# Fitting a Minibinder to an Archaeal TATA-Box-Binding Protein

A phenylalanine in a loop, with leucine, methionine and aromatic side chains of the binder gathered around it, was the landmark of this site. It belongs to an archaeal TATA-box-binding protein, which recognizes promoter DNA. The binder was a helical protein of 93 residues. All structures and binding outcomes below were computed, and none was measured.

Target sequence: MSKVKPIIQIENVVVSVTLNQSLDLMSVVKALPDTVEYEPEQFPGLIFRLKKPKTATLIFNSGRMVCTGAKSEDLAIKAVKRVIRELKRSGIVLIGKPEIKIQNIVASANMGGRIDLEKAVFTLGRTMYEPEQFPGLIYRMDDPKVVILLFASGKLVCTGAKREEEVKQAVYKLQKKLEEEGLITYG

Starting binder sequence: MRSKEEHLKELLDFIIAFYKEPKEPSEAIKEFMKVLKKFAEDHGYEDEVYHQMLVAFAMFLLALDTKDPKKKKILLEAIIGDLDMMIEDVKNQ

The predicted pose of the binder on its target:
Amino acid sequence: MSKVKPIIQIENVVVSVTLNQSLDLMSVVKALPDTVEYEPEQFPGLIFRLKKPKTATLIFNSGRMVCTGAKSEDLAIKAVKRVIRELKRSGIVLIGKPEIKIQNIVASANMGGRIDLEKAVFTLGRTMYEPEQFPGLIYRMDDPKVVILLFASGKLVCTGAKREEEVKQAVYKLQKKLEEEGLITYG
Amino acid sequence: MRSKEEHLKELLDFIIAFYKEPKEPSEAIKEFMKVLKKFAEDHGYEDEVYHQMLVAFAMFLLALDTKDPKKKKILLEAIIGDLDMMIEDVKNQ
């Protein structure tokens, strides 16, 4: 059993929304000119910015929405619900119930030890490590299905989780593997 | 030496171009890594913006691995939103 507990932080929660109806994005711009940015010749999505929770939500004329920047599942859901309320206040009549889904959770962690990346590349399996181009080792874990950027300092970035618990599972599974293979050195 | 805003705009332009016309994954990864390296050379690996760019890179790697075109598009769109927020943050500093 490891005596060092990794420090884990949620960095980003991505949520999608499906309204199942077309939207008149120019009407949203007219109603909310200080909140939204929309330049369709550059990018087809309207950018809806919230200050609290600090998020950006991309809104498309198909009725698809993608919200990013929230630091928890709860804050992400609150953000999309707030955006939907603002759309209603701008004059949009929703035909059905919005479908809201957590699509990705990105986290960082500090393992508290130094990692031998040169040996880890051959031990962990599905890895990519080109230190002249990027200092981190890219590791693809199958269960939970995540992608991890692993650094010699013991810091990492984990993406692909759909629940906050999956982040913990991935980080602890990686820590156990590194300890068993003698790849991490504490203190 | 390029400003943090200039680096982030270069990255945003790259992601938007990829979103519209995807490149081969290994080539795209190398291009993203070049942007990260240039930022680190100018501002250091311990910079808070570099950390945020690493989060975006992790999401990009996930998007490249995603076979479902709807889910891949969602991930790329999220990266665009993240970069927009980062650019706004550095403008206000």
């Amino acid at each position: 059993m490891s005596k060092v507990k990794p420090i884990i932080q949620i960095e980003n929660v991505v949520v999608s929304v499906t309204l199942n109806q077309s939207l008149d994005l120019m009407s949203v711009v007219k109603a909310l000119p200080d909140t939204v940015e929309y330049e369709p010749e550059q990018f087809p999505g309207l950018i809806f910015r919230l200050k609290k929770p600090k998020t950006a939500t991309l809104i498309f004329n198909s009725g698809r929405m993608v919200c990013t920047g929230a630091k928890s599942e709860d804050l992400a859901i609150k953000a999309v619900k707030r955006v939907i309320r603002e759309l209603k206040r701008s004059g949009i009549v929703l035909i059905g119930k919005p479908e809201i889904k957590i699509q990705n959770i990105v986290a960082s962690a500090n393992m508290g030890g130094r990692i031998d990346l040169e040996k880890a590349v051959f031990t962990l399996g599905r890895t990519m490590y080109e230190p002249e181009q990027f200092p981190g080792l890219i590791y693809r874990m199958d269960d939970p299905k995540v992608v991890i950027l692993l650094f010699a300092s013991g810091k990492l970035v984990c993406t692909g989780a759909k629940r906050e618990e999956e982040v913990k599972q991935a980080v602890y599974k990686l820590q156990k593997k590194l300890e068993e293979e003698g790849l991490i050195t504490y203190g | 030496m390029r400003s943090k805003e200039e680096h982030l705009k270069e990255l945003l332009d790259f992601i938007i171009a990829f979103y519209k016309e995807p490149k081969e994954p290994s080539e795209a990864i190398k291009e993203f890594m070049k942007v990260l390296k240039k930022f680190a050379e100018d501002h250091g690996y311990e910079d808070e913006v570099y950390h945020q760019m690493l989060v975006a890179f992790a999401m990009f790697l996930l998007a490249l691995d995603t076979k479902d075109p709807k889910k891949k598009k969602i991930l790329l769109e999220a990266i665009i939103g993240d970069l927009d927020m980062m650019i706004e943050d550095v403008k206000n500093q």

That landmark was the target's Phe134. Beside it, the binder laid helices 3 and 4 across a sheet of mostly nonpolar side chains, bordered by the target's Arg49, Lys54, Arg64 and Arg140. Every swap was made in the binder and judged against the working design, the best one found up to that point.

## 1. Lys91→Arg

Lys91, near the end of helix 4, had no consistent contact with the target. With arginine there, predicted binding was essentially unchanged. Arginine found no steady partner either, so one positive charge had simply replaced another outside the interface. The starting sequence remained the working design.

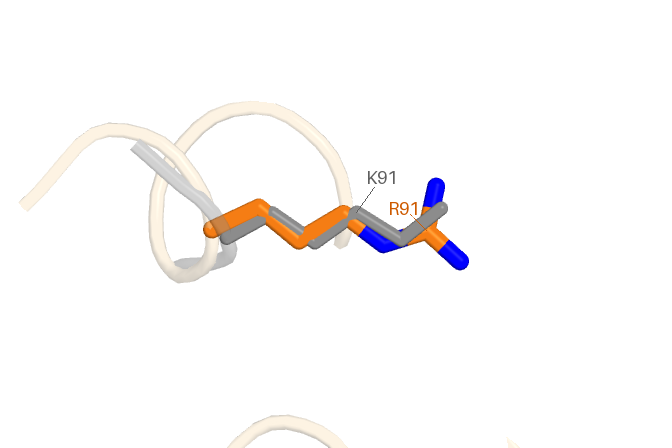
Lys91→Arg, with the old side chain gray and the new one orange; target residues, blue in these close-ups, are too distant to appear here. In every panel, a dashed line is a polar contact in that particular model; only those that persist from model to model count as bonds in the text.

## 2. Ile74→Ser/Asp82→Thr

Both positions lay on helix 4. Ile74 rested against the target's Ser16, Val66 and Gln103, while Asp82 hydrogen-bonded to its Asn12 and Thr68.

Predicted binding fell sharply, and the pair was discarded. Thr82 kept both hydrogen bonds, but Ser74 only grazed the target, and the binder's Leu75 lost touch with the target's Asn104. Shrinking isoleucine to a small polar residue probably left a gap, although the cost could not be divided between the swaps.

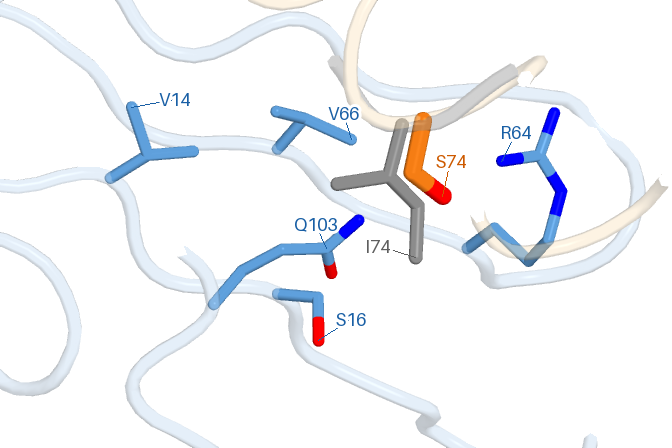
Ile74→Ser, shown with the target's Val14, Ser16, Arg64, Val66 and Gln103.

## 3. Val55→Leu

Val55, on helix 3, touched the target's Glu11 and Val106. Leucine improved predicted binding and entered the working design.

It kept both neighbors and also reached the target's Val157. Nearby contacts shifted too, with the binder's Met59 moving from Val106 to Val14 and its Leu62 picking up Thr159. Leucine extends farther from the backbone than valine and suits a helix better, so it probably filled this nonpolar patch more comfortably.

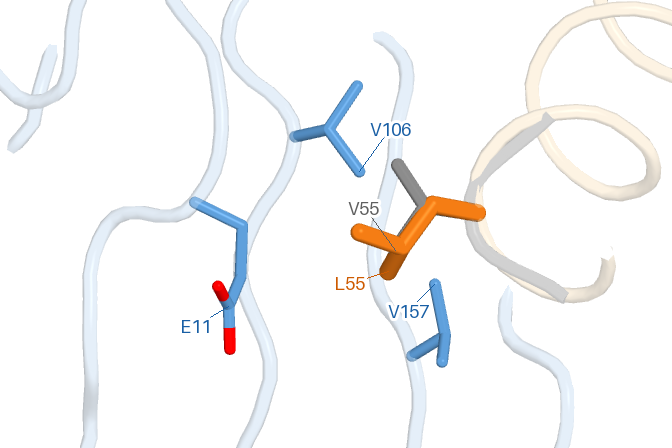
Val55→Leu, shown with the target's Glu11, Val106 and Val157.

## 4. Lys70→Glu/Lys71→Phe

Early in helix 4, Lys70 had no lasting partner, and Lys71 sat near the like charge of the target's Lys101. Predicted binding improved, and both swaps were carried forward.

Glu70 formed a salt bridge with the target's Arg64, and Phe71 lay against its Gln103. An added attraction, a removed repulsion and a new contact surface were all plausible contributors, and this design could not separate them.

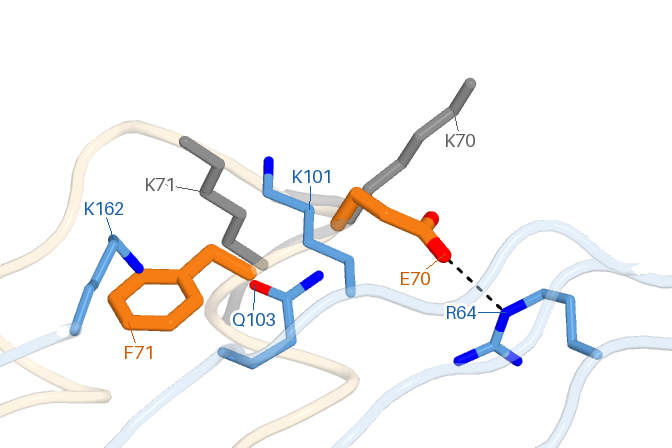
Lys70→Glu/Lys71→Phe, shown with the target's Arg64, Lys101, Gln103 and Lys162.

## 5. His51→Tyr/Glu77→Tyr

His51, on helix 3, hydrogen-bonded to the target's Glu11. Glu77, on helix 4, lay across the target's Leu58, Phe60 and Val66 and formed a salt bridge with Arg64.

The two tyrosines greatly reduced predicted binding and were dropped. Tyr51 hydrogen-bonded to the target's Glu11 and Ser108. Tyr77 kept the nonpolar contacts and added Phe43, but had no charge to offer Arg64. The missing salt bridge was a reasonable suspect, though either swap could have contributed.

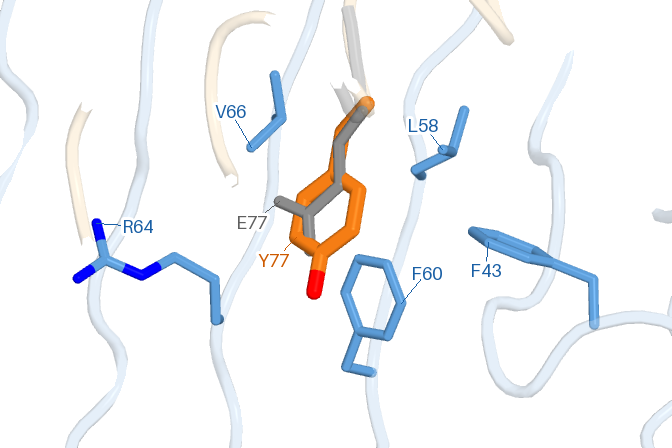
Glu77→Tyr, shown with the target's Phe43, Leu58, Phe60, Arg64 and Val66.

## 6. Glu77→Asp

This swap shortened the side chain that bridged to the target's Arg64 by one carbon while preserving its charge. Predicted binding was reduced, so glutamate stayed.

Asp77 still touched the target's Leu58, Phe60 and Val66, but the salt bridge was gone. The binder's Lys20 also lost its hydrogen bond to the backbone of the target's Gln42. A negative charge apparently needed glutamate's length to reach the arginine.

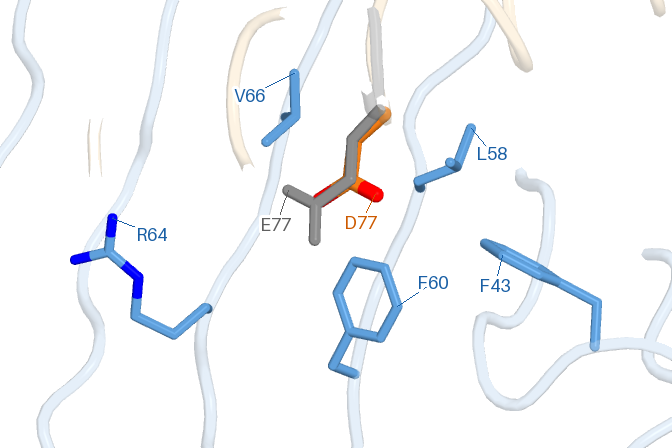
Glu77→Asp, shown with the target's Phe43, Leu58, Phe60, Arg64 and Val66.

## 7. Glu77→Arg

Here the same partner of the target's Arg64 became long and positively charged. The result was a large drop in predicted binding, and the working design was kept.

Arg77 covered the same nonpolar residues but could not pair with another arginine. Tyrosine, aspartate and arginine had all preserved those nonpolar contacts and lost the salt bridge, which suggested that this position needed both charge and reach.

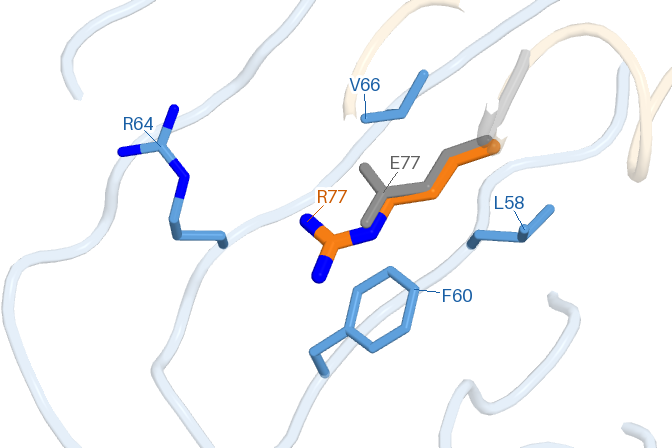
Glu77→Arg, shown with the target's Leu58, Phe60, Arg64 and Val66.

## 8. His51→Phe

His51 still made its hydrogen bond to the target's Glu11, a bond that a phenylalanine side chain cannot form. Predicted binding improved, and Phe51 joined the working design.

The new ring settled against the target's Glu11 and Ser108. A hydrogen bond at an interface must compete with water, so a close nonpolar fit may have been worth more. The result also showed that a larger ring could fit here, though tyrosine was never tested alone.

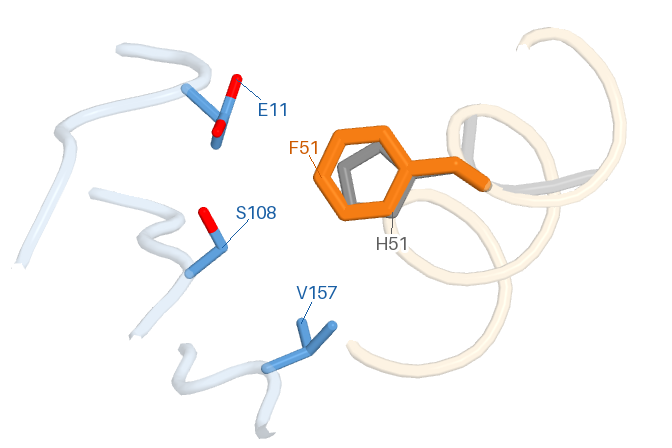
His51→Phe, shown with the target's Glu11, Ser108 and Val157.

## 9. Tyr50→Trp

Tyr50, on helix 3, only brushed the target's Phe134 and Pro135. Tryptophan made no appreciable difference to predicted binding, and tyrosine was retained.

Trp50 also skimmed the target's Phe151, and the binder's Leu54 gained contacts with Leu149 and Val157. The larger ring itself remained peripheral, which probably limited what it could add.

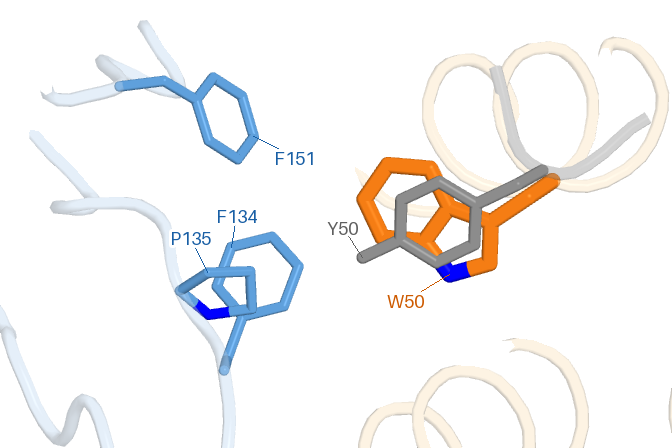
Tyr50→Trp, shown with the target's Phe134, Pro135 and Phe151.

## 10. Asp89→Glu

Asp89, late in helix 4, formed a salt bridge with the target's Lys54. Lengthening it to glutamate reduced predicted binding substantially, so aspartate remained.

Glu89 made the same salt bridge, and the contacts offered no explanation for the loss. Even a conservative swap that preserved its partner could be costly in the predictions.

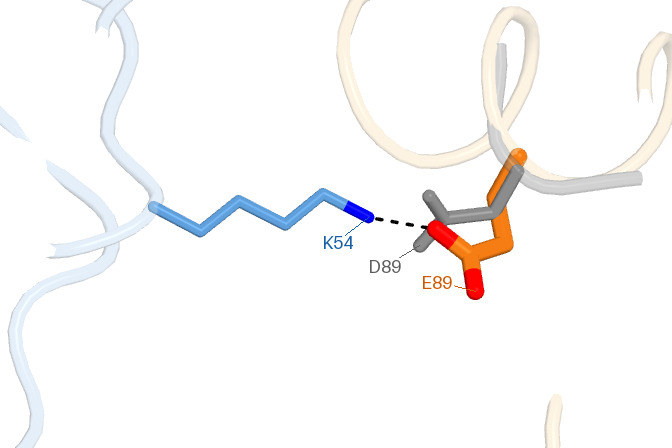
Asp89→Glu, shown with the target's Lys54.

## 11. Leu55→Val

Leu55 spanned the target's Glu11, Val106 and Val157, and this swap restored the starting residue in the updated binder. Predicted binding was much reduced, and leucine kept its place.

Valine touched only Val106, while the binder's Met59 slid back from Val14 to Val106. This mirrored design 3 and supported the idea that leucine's reach mattered, with Phe51 present as well as without it.

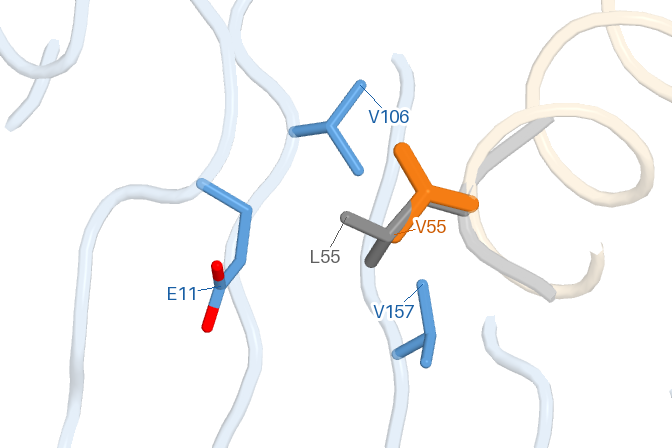
Leu55→Val, shown with the target's Glu11, Val106 and Val157.

## 12. Asp65→Asn

Asp65, on helix 3, lay against the target's Arg140 and formed a salt bridge with it. With neutral asparagine, predicted binding stayed about level, and the working design kept aspartate.

Asn65 hydrogen-bonded to the same arginine, which apparently sufficed. Salt bridges were therefore not equally valuable, since this one seemed dispensable in a way that Glu77's did not.

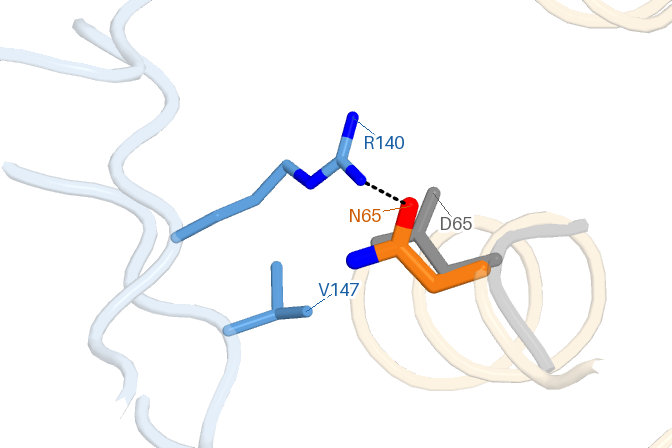
Asp65→Asn, shown with the target's Arg140 and Val147.

## 13. Tyr45→Glu/Phe57→Leu

Tyr45, in the loop before helix 3, leaned on the target's Pro135. Phe57, within that helix, met the target's Phe134, Ile138 and Leu149.

Together the swaps caused a steep decline in predicted binding, and neither was kept. Glu45 made only faint contact with Pro135, and Leu57 retained just Phe134. The binder's Lys37 also lost its hydrogen bond to the backbone of the target's Glu132. Removing both rings probably loosened the fit around this target loop, but their separate roles remained unknown.

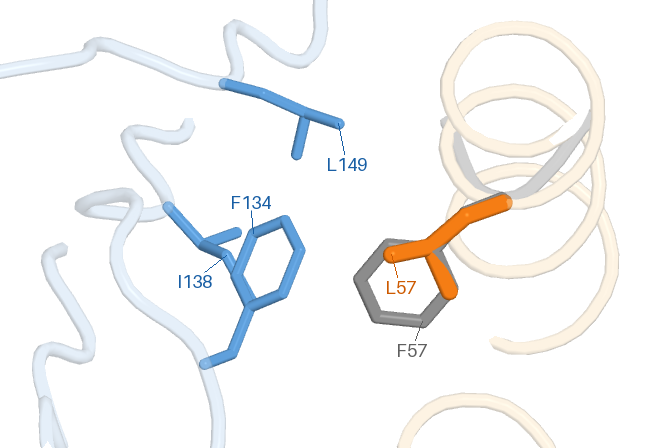
Phe57→Leu, shown with the target's Phe134, Ile138 and Leu149.

## 14. Phe71→His

Phe71, on helix 4, lay against the target's Gln103. Substituting histidine reduced predicted binding markedly, so phenylalanine stayed.

His71 still touched Gln103 and even added a hydrogen bond, so no lost contact accounted for the drop. As at position 51, the larger, less polar ring may have been better at covering the target's surface.

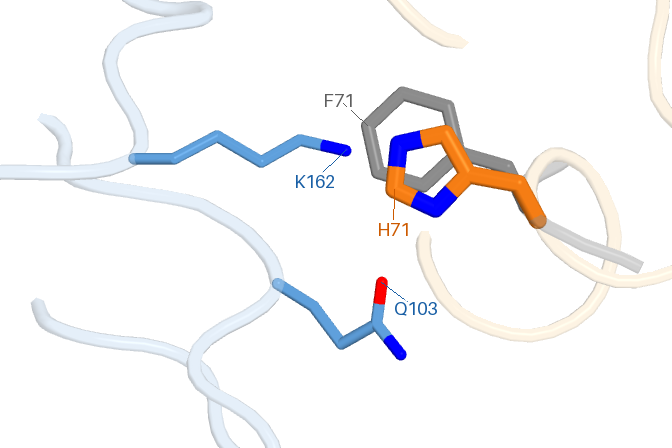
Phe71→His, shown with the target's Gln103 and Lys162.

## 15. Ala78→Val

Ala78, in the middle of helix 4, sat against the target's Val14. Predicted binding was far weaker with valine, and the swap was rejected.

Val78 gained the target's Thr68, but its neighbors lost contacts. The binder's Met59 left Val14 for Val106, its Glu77 left Val66, and its Ile80 left Leu58. The branched side chain probably wedged the helix away from the sheet.

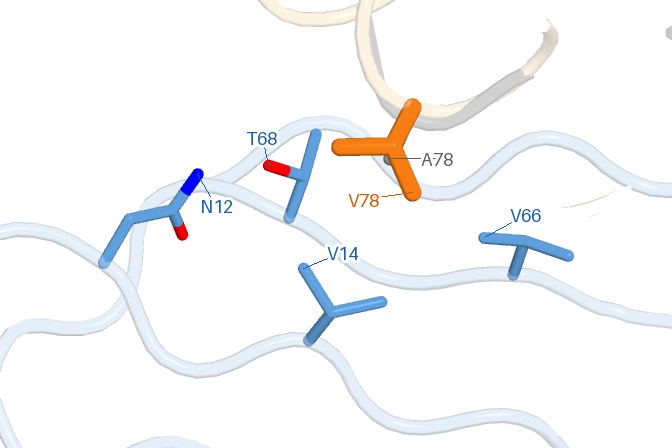
Ala78→Val, shown with the target's Asn12, Val14, Val66 and Thr68.

## The resulting binder

The best design overall was design 8, carrying His51→Phe/Val55→Leu/Lys70→Glu/Lys71→Phe. Its predicted binding was greatly improved over the start, and its interface was modelled with confidence.

Final binder sequence: MRSKEEHLKELLDFIIAFYKEPKEPSEAIKEFMKVLKKFAEDHGYEDEVYFQMLLAFAMFLLALDTKDPEFKKILLEAIIGDLDMMIEDVKNQ

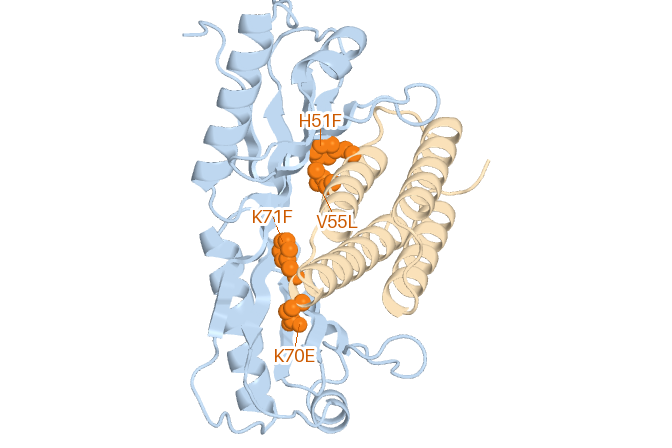
The final complex, with the target pale blue, the binder pale orange and the side chains that differ from the start as orange spheres.

## What this target wants from a binder

The predictions favored well-fitted nonpolar side chains on helices 3 and 4. These were leucine at binder position 55, reaching the target's Val157, phenylalanine at 51 and 71, and a small alanine at 78, over the target's Val14. They also favored keeping Tyr45, Phe57, Ile74 and Asp82, although these were changed only in pairs. The binder's Met33, Leu36 and Leu54 completed the contacts around the target's Phe134 but were never varied.

Along the positively charged border, the predictions favored glutamate at binder position 77 for the target's Arg64 and aspartate at 89 for its Lys54. Glu70 also paired with Arg64, though its own contribution was not isolated. Binder positions 50, 65 and 91 tolerated the similar residues tried there.

The changes to avoid, by these predictions, were shortening Leu55, enlarging Ala78, lengthening Asp89, altering the charge or reach of Glu77, and trading the phenylalanine at 51 or 71 for histidine, even when that offered a hydrogen bond.